Engineer: The target is ribosome-binding factor A from Candidatus Niyogibacteria.

Target sequence: MANAKRSERAQTLILKLAADFIERDINPKETVTTVTRVELSPGMKEARVFISVWPDSREPEVLGLLKEAKRDFYEYMKKNFKIKYMPVFDFKADGGERARQKIEEILKNSK

Starting nanobody, numbered sequentially along the chain: QVQLVETGGGLVQAGGSLRLSCAASGSISNIKGMGWFRQAPGKEREFVATILWSLSYIYYADSVKGRFTISRDNGKNMVYLQMHSLKPEDTAIYYCAASKRYKYDPASAYDYWGQGTQVTVSS

Modelled complex:
Amino acid sequence: MANAKRSERAQTLILKLAADFIERDINPKETVTTVTRVELSPGMKEARVFISVWPDSREPEVLGLLKEAKRDFYEYMKKNFKIKYMPVFDFKADGGERARQKIEEILKNSK
Amino acid sequence: QVQLVETGGGLVQAGGSLRLSCAASGSISNIKGMGWFRQAPGKEREFVATILWSLSYIYYADSVKGRFTISRDNGKNMVYLQMHSLKPEDTAIYYCAASKRYKYDPASAYDYWGQGTQVTVSS
């Protein structure tokens, strides 16, 4: 119970900080990038930050920018996420979110 | 500390062409992109074009798409703005700018600025 609550609070804070970083330093013109969820490994050694990009054609661009900016993001997190041992961060496309949006588009067009 | 020097401004007739150059010097290793902004009298500085340095992504304002081309040399410290089909409304001071960020269209995203070069398009 206590470990699950601590993990949820860390995930929420990482999500907020990553969203702030992306909005300030990454987002290209006419794109919307949303951080949809964060997965933490046991002991918070690794953190996966999942994103969804609209339009989806711009997603490889945003992931490429984030890959280039991994060092800058780490330094940003060191300043803003108060933890003794920082997780290794990785950015991933949220395939589940993209599938849900595609299903919504199919249903919309069928009406 | 980064210094940006623009050259190539001047007077040109409508329909004409002009090429602006920007040389960057100093501590340029952290620059993610360089671009051009312009400011007409009585107006706010507006985005024109940017090239992201390491990824070569290129962005244009809608008002210049198809007429202006941004490019860089292989030495990585020169950026050019080739302007074609110039119109009187393109008259402005053109500023070279450099950013340590990947975000490219608001002027607030740019950390270094040149002194500007005047472009005047006569009708």

Analyst: Every structure and outcome here is a model's prediction, and none is measured.

Engineer: The first mutant combines L55S in the binder's CDR2 with P106V in CDR3. L55 rests against target L65, while P106 has no stable contact. What happens?

Analyst: Predicted affinity is much higher, and this becomes the template. S55 hydrogen-bonds to target E68 through both side chain and backbone, and V106 lies against target K29. Binder L52 also gains contact with E68, while target L65 trades binder Y57 and Y102 for Y59. A hydroxyl suits a carboxylate, and valine can cover a lysine's hydrocarbon stem, so either mutation could be responsible.

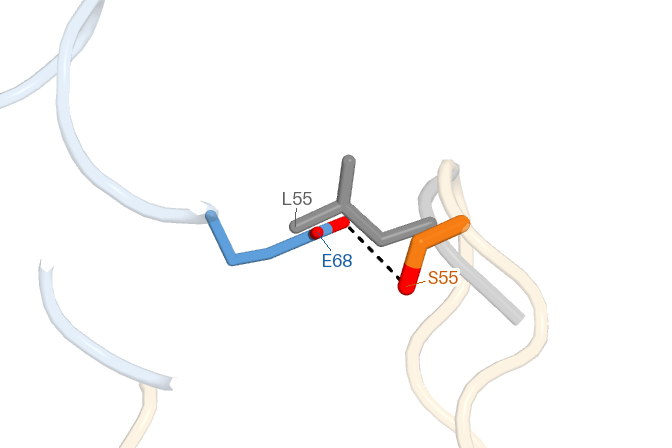
L55S beside target E68, with the old binder laid onto the new pose; the old side chain is gray, the new one orange and the target blue. Here and below, any dashes link polar atoms that lie close in one sampled model; some don't hold up in repeat predictions, and the text doesn't count them.

Engineer: What about S54A with K103R? S54 hydrogen-bonds to target E68. K103 lies along target D25, I26 and N27, bonding to the backbones of E23 and D25.

Analyst: That mutant is inferior by the score. Alanine has no hydroxyl and only grazes E68. R103 keeps both backbone bonds and adds one to N27, but packs against D25 alone, and binder D105 loses its salt bridge to target R58. Any of these losses might contribute.

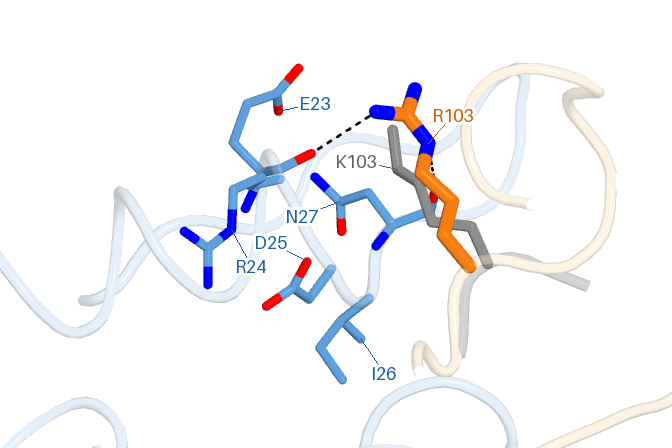
K103R with target E23, R24, D25, I26 and N27.

Engineer: Suppose S54A and K103H come with Y59R and Y104T. Y59 sits against target E61 and L65. Y104 touches both, plus P28, and hydrogen-bonds to R58 and E61.

Analyst: It is predicted to bind far worse, with no reliable placement on the target. Losing both tyrosines plausibly uncovers the surface around L65, though four simultaneous mutations leave the cause open.

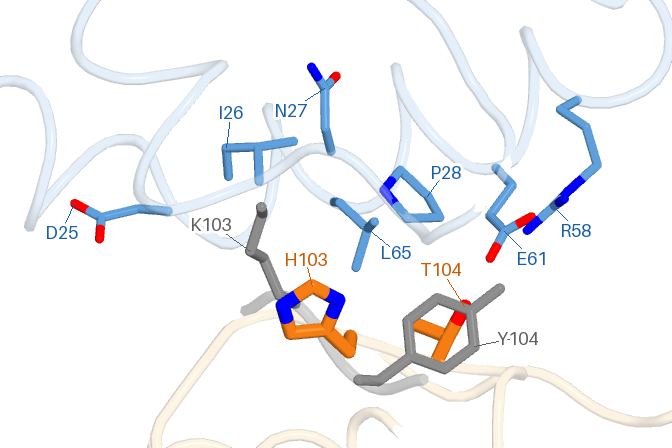
K103H and Y104T with target D25, I26, N27, P28, R58, E61 and L65.

Engineer: And R101Y with V106G? In the template, R101 leans on target D25, and V106 on target K29.

Analyst: The calculation strongly disfavors the pair, and the binder's position becomes uncertain. Tyrosine removes a positive charge beside an aspartate, while glycine offers K29 no side chain and may loosen CDR3. Neither explanation is tested separately.

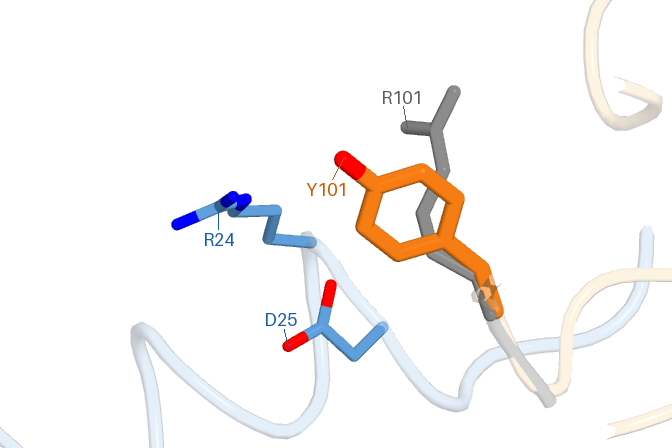
R101Y with target R24 and D25.

Engineer: How do S55D and D105E fare? S55 bonds to target E68. D105 touches target P28 and K29, bonds to the K29 backbone and forms the salt bridge with R58.

Analyst: Predicted affinity is far lower, and no dependable pose emerges. D55 would put a negative charge beside E68, inviting repulsion. E105 preserves the charge, but its extra methylene may spoil the fit against the target's loop.

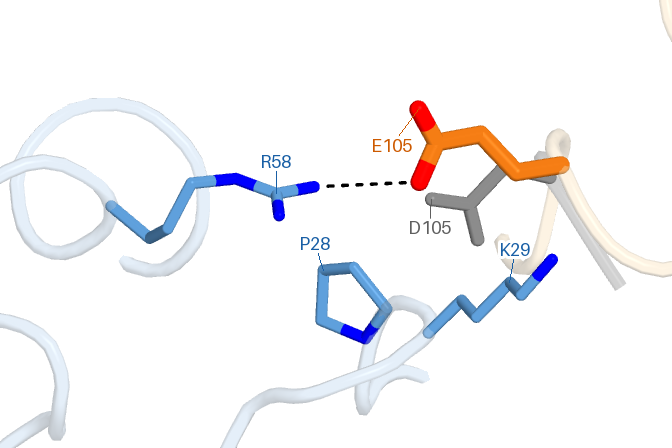
D105E with target P28, K29 and R58.

Engineer: Take S54T with Y59P, changing a hydrogen-bond partner of target E68 and a ring lying on target E61 and L65.

Analyst: This mutant is predicted to bind worse. T54 keeps the bond, but P59 makes no lasting contact. Binder Y57 picks up E61, while L52 and S55 let go of E68. I suspect proline, which removes the aromatic ring and fits poorly in a strand, although threonine could also disturb its neighbors.

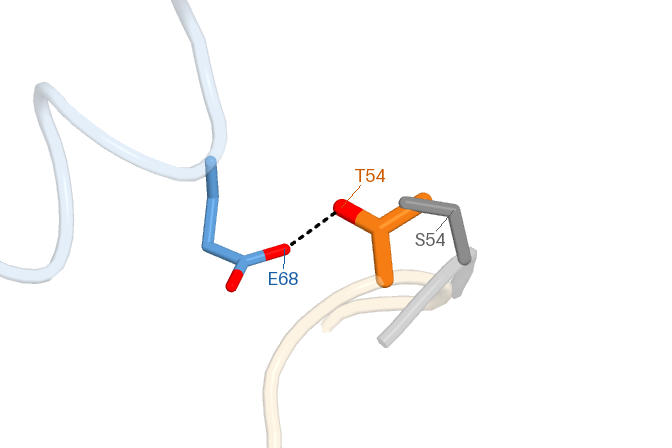
S54T with target E68.

Engineer: What if Y104W accompanies D105Y? Together, the old residues cover target P28, K29, R58, E61 and L65.

Analyst: The result is far inferior by the score, and the model cannot settle on a complex. Tryptophan remains aromatic but lacks tyrosine's hydroxyl, and Y105 has no charge to offer R58. Two enlarged neighbors might also crowd the loop.

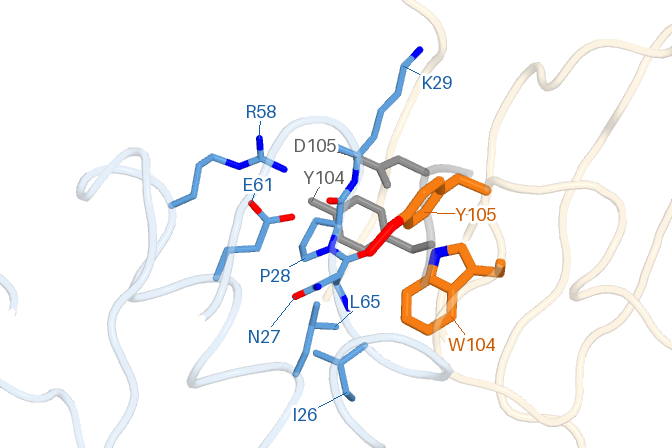
D105Y and Y104W with target I26, N27, P28, K29, R58, E61 and L65.

Engineer: Consider Y104K and D105N at those positions, again replacing the two residues that bond to target R58.

Analyst: Predicted affinity falls sharply, leaving no trustworthy contacts to inspect. Lysine could pair with target E61, but it lacks a flat face for P28 and L65 and might repel R58. Asparagine keeps aspartate's shape without its charge. The template's combination of ring and acid seems a closer match.

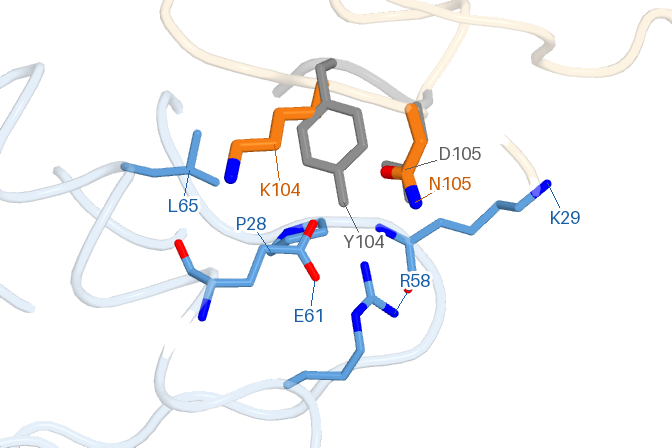
Y104K and D105N, laid onto the template's pose, with target P28, K29, R58, E61 and L65.

Engineer: How about D105N with Y102I? Y102 nestles against target I26, E68, A69 and D72, hydrogen-bonds to D72 and pairs backbone to backbone with D25.

Analyst: These are heavily disfavored by the calculation, and the pose is unresolved. Isoleucine is hydrophobic enough for I26 and A69, but shorter, with no hydroxyl for D72. The lost charge at binder position 105 may matter too.

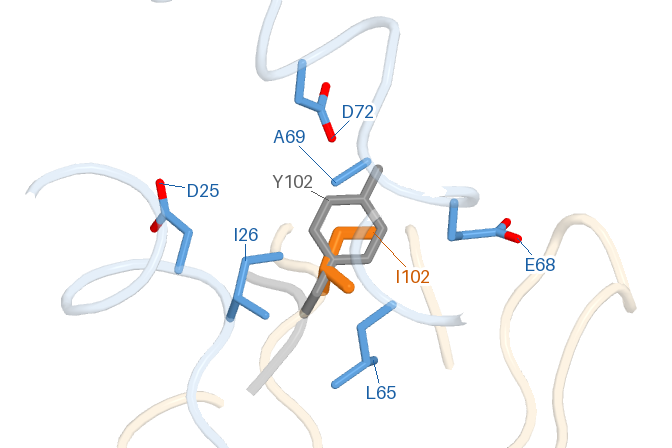
Y102I with target D25, I26, L65, E68, A69 and D72.

Engineer: And Y102L with D105E, where the template reaches target D72 and R58, respectively?

Analyst: That combination is predicted to bind much worse, again without a credible pose. Leucine drops isoleucine's branching near the backbone, yet still lacks a ring and a polar tip. This suggests a need for both, but each substitution comes with a change at 105, so the inference is tentative.

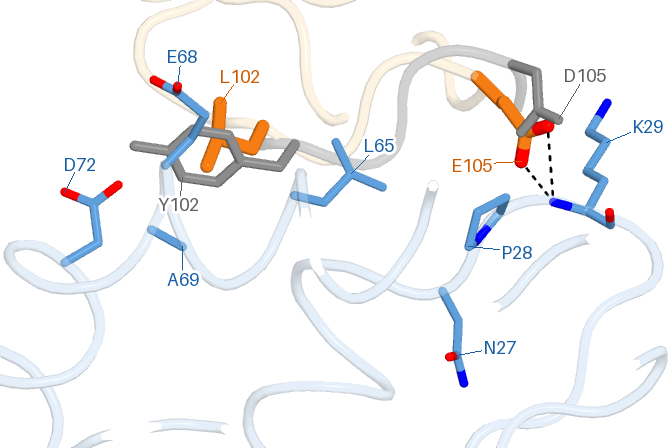
Y102L and D105E with target N27, P28, K29, L65, E68, A69 and D72.

Engineer: Now take S54H, S55K, R101H and D105E together. The serines bond to target E68, R101 touches D25, and D105 holds P28, K29 and R58.

Analyst: By the score, it is greatly inferior. H54 and K55 both lie against E68 and bond to it through backbone, and K55 reaches target K67. E105 retains only the R58 salt bridge, and H101 hardly meets D25. Binder Y102 and K103 both lose their backbone pairing with D25. CDR3 appears to be slipping from the target, which the new CDR2 contacts do not offset.

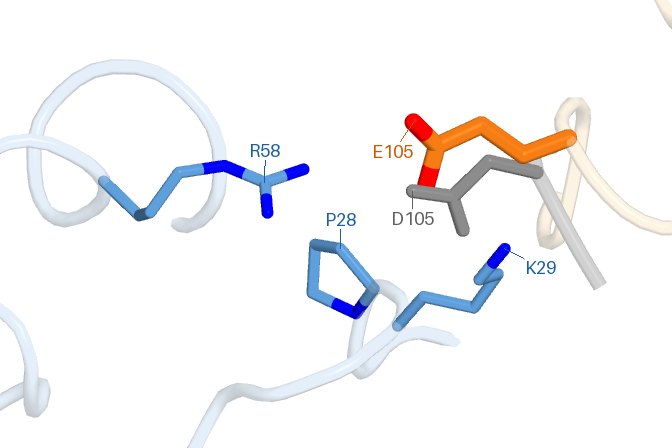
D105E with target P28, K29 and R58.

Engineer: What does K103R do alongside V106P? K103 bonds to the backbones of target E23 and D25, and V106 touches K29.

Analyst: Predicted affinity drops steeply, and the binder has no convincing position. Restoring proline may remove the K29 contact and constrain CDR3. That would fit valine contributing to the first mutant's gain, but the arginine prevents a clean comparison.

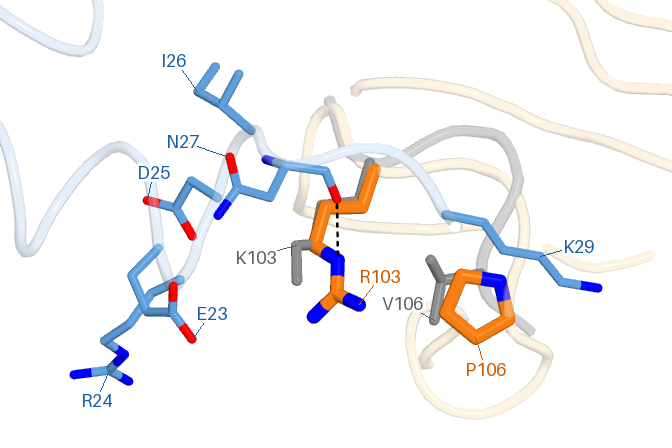
K103R and V106P with target E23, R24, D25, I26, N27 and K29.

Engineer: What about S55R with Y102W? S55 bonds to target E68, while Y102 spans from D25 and I26 to D72.

Analyst: The calculation disfavors it. W102 preserves most of tyrosine's contacts, including the bonds to D25 and D72. R55 only brushes E68 despite their opposite charges, and binder L52 loses that glutamate too. The contacts point more toward position 55, where a short hydroxyl may fit more readily than a long cation, though tryptophan could share the cost.

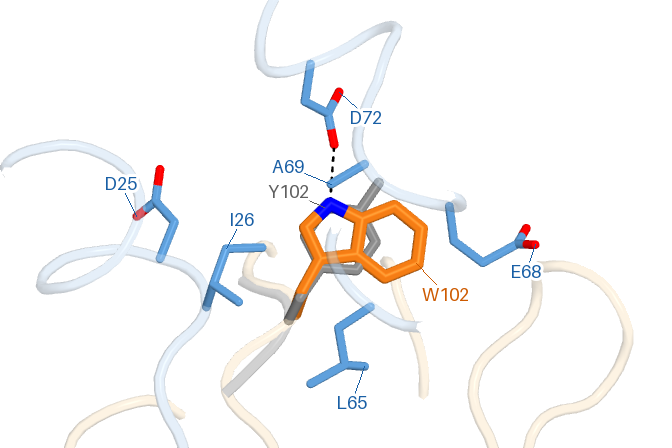
Y102W with target D25, I26, L65, E68, A69 and D72.

Engineer: Suppose we combine K32R, Y57T, K100R and K103R. K32, in CDR1, forms a salt bridge with target D72, and K103 runs along D25 to N27. Y57 and K100 have no persistent contacts.

Analyst: This is predicted to bind better and becomes the template. R32 keeps the salt bridge, T57 skims target E68, and R100 stays out of contact. R103 lies against target R24, D25 and I26 and bonds to the backbones of D25 and N27. Its broad guanidinium may suit this stretch, but K103R also appears in two disfavored mutants, so it cannot take the credit alone. Binder D105 loses its R58 salt bridge, which therefore seems dispensable here.

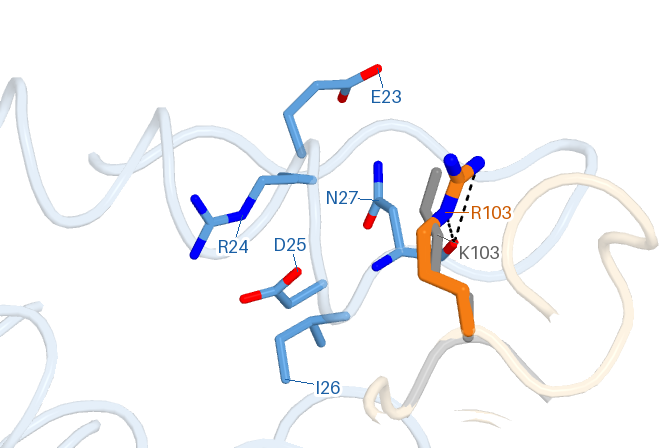
K103R with target E23, R24, D25, I26 and N27.

Engineer: How do G33I in CDR1 and W53L in CDR2 compare with that template? Neither old residue consistently touches the target.

Analyst: The pair is superior by the score and is carried forward. Neither new residue makes a stable contact, so the interface does not explain the gain. A change in how the binder's loops are supported is one possibility.

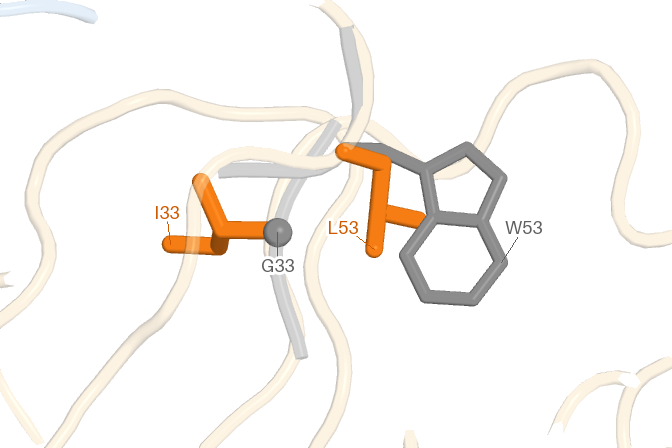
G33I and W53L, with no target residue near enough to be drawn.

Engineer: And S54A with S56G? In this template, S54 only grazes target E68, and S56 has no regular partner.

Analyst: Predicted affinity is essentially unchanged, so the template stays. A54 still grazes E68, and G56 remains out of contact. Neither hydroxyl appears to contribute much in this background.

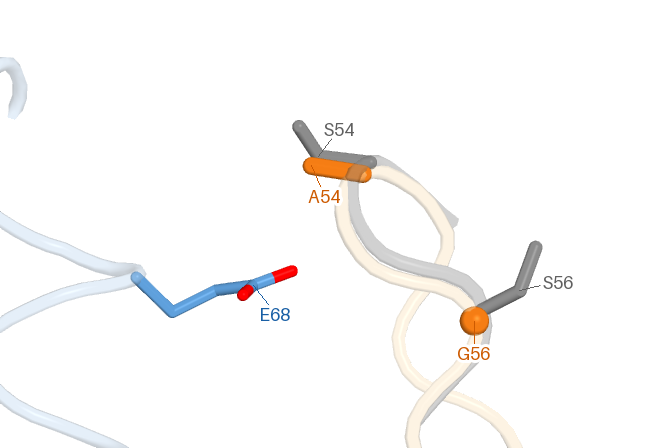
S54A and S56G with target E68.

Engineer: Which design comes out on top, and what does this target want?

Analyst: The best carries K32R, G33I, W53L, L55S, Y57T, K100R, K103R and P106V. It has a confidently modelled interface and is predicted to bind far better than the start.

Final sequence: QVQLVETGGGLVQAGGSLRLSCAASGSISNIRIMGWFRQAPGKEREFVATILLSSSTIYYADSVKGRFTISRDNGKNMVYLQMHSLKPEDTAIYYCAASRRYRYDVASAYDYWGQGTQVTVSS

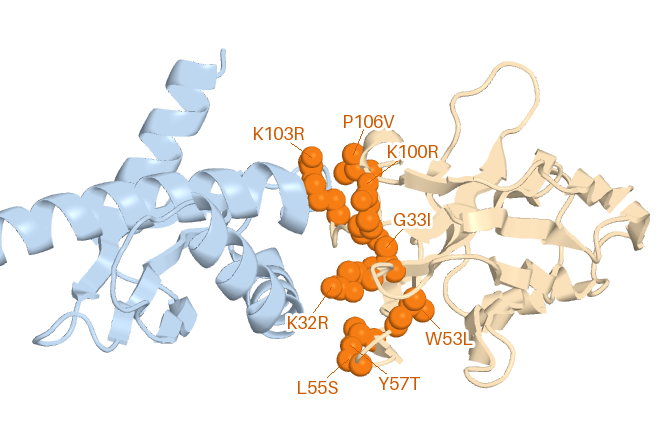
The whole final complex, with the target pale blue, the binder pale orange and side chains that differ from the start as orange spheres.

The predictions favor an interface carried mainly by CDR3. Binder position 102 suits an aromatic with a hydrogen-bond donor, covering target I26 and A69 and reaching D72. Long basic side chains at 101 and 103 lie along target D25, although R101 sits near the like charge of R24, and the backbones of 102 and 103 pair with D25. Tyrosine at 104 joins target P28, R58, E61 and L65, while aspartate at 105 and valine at 106 fit against K29.

Outside CDR3, they favor a positive charge at 32 for target D72, leucine at 52 and serine at 55 for E68, and tyrosine at 59 over E61 and L65.

Since mutations always come in groups, the cautions are provisional. The predictions argue against charged residues at 55, nonaromatic residues at 59 or 102, replacing R101, Y104 or D105, and glycine or proline at 106.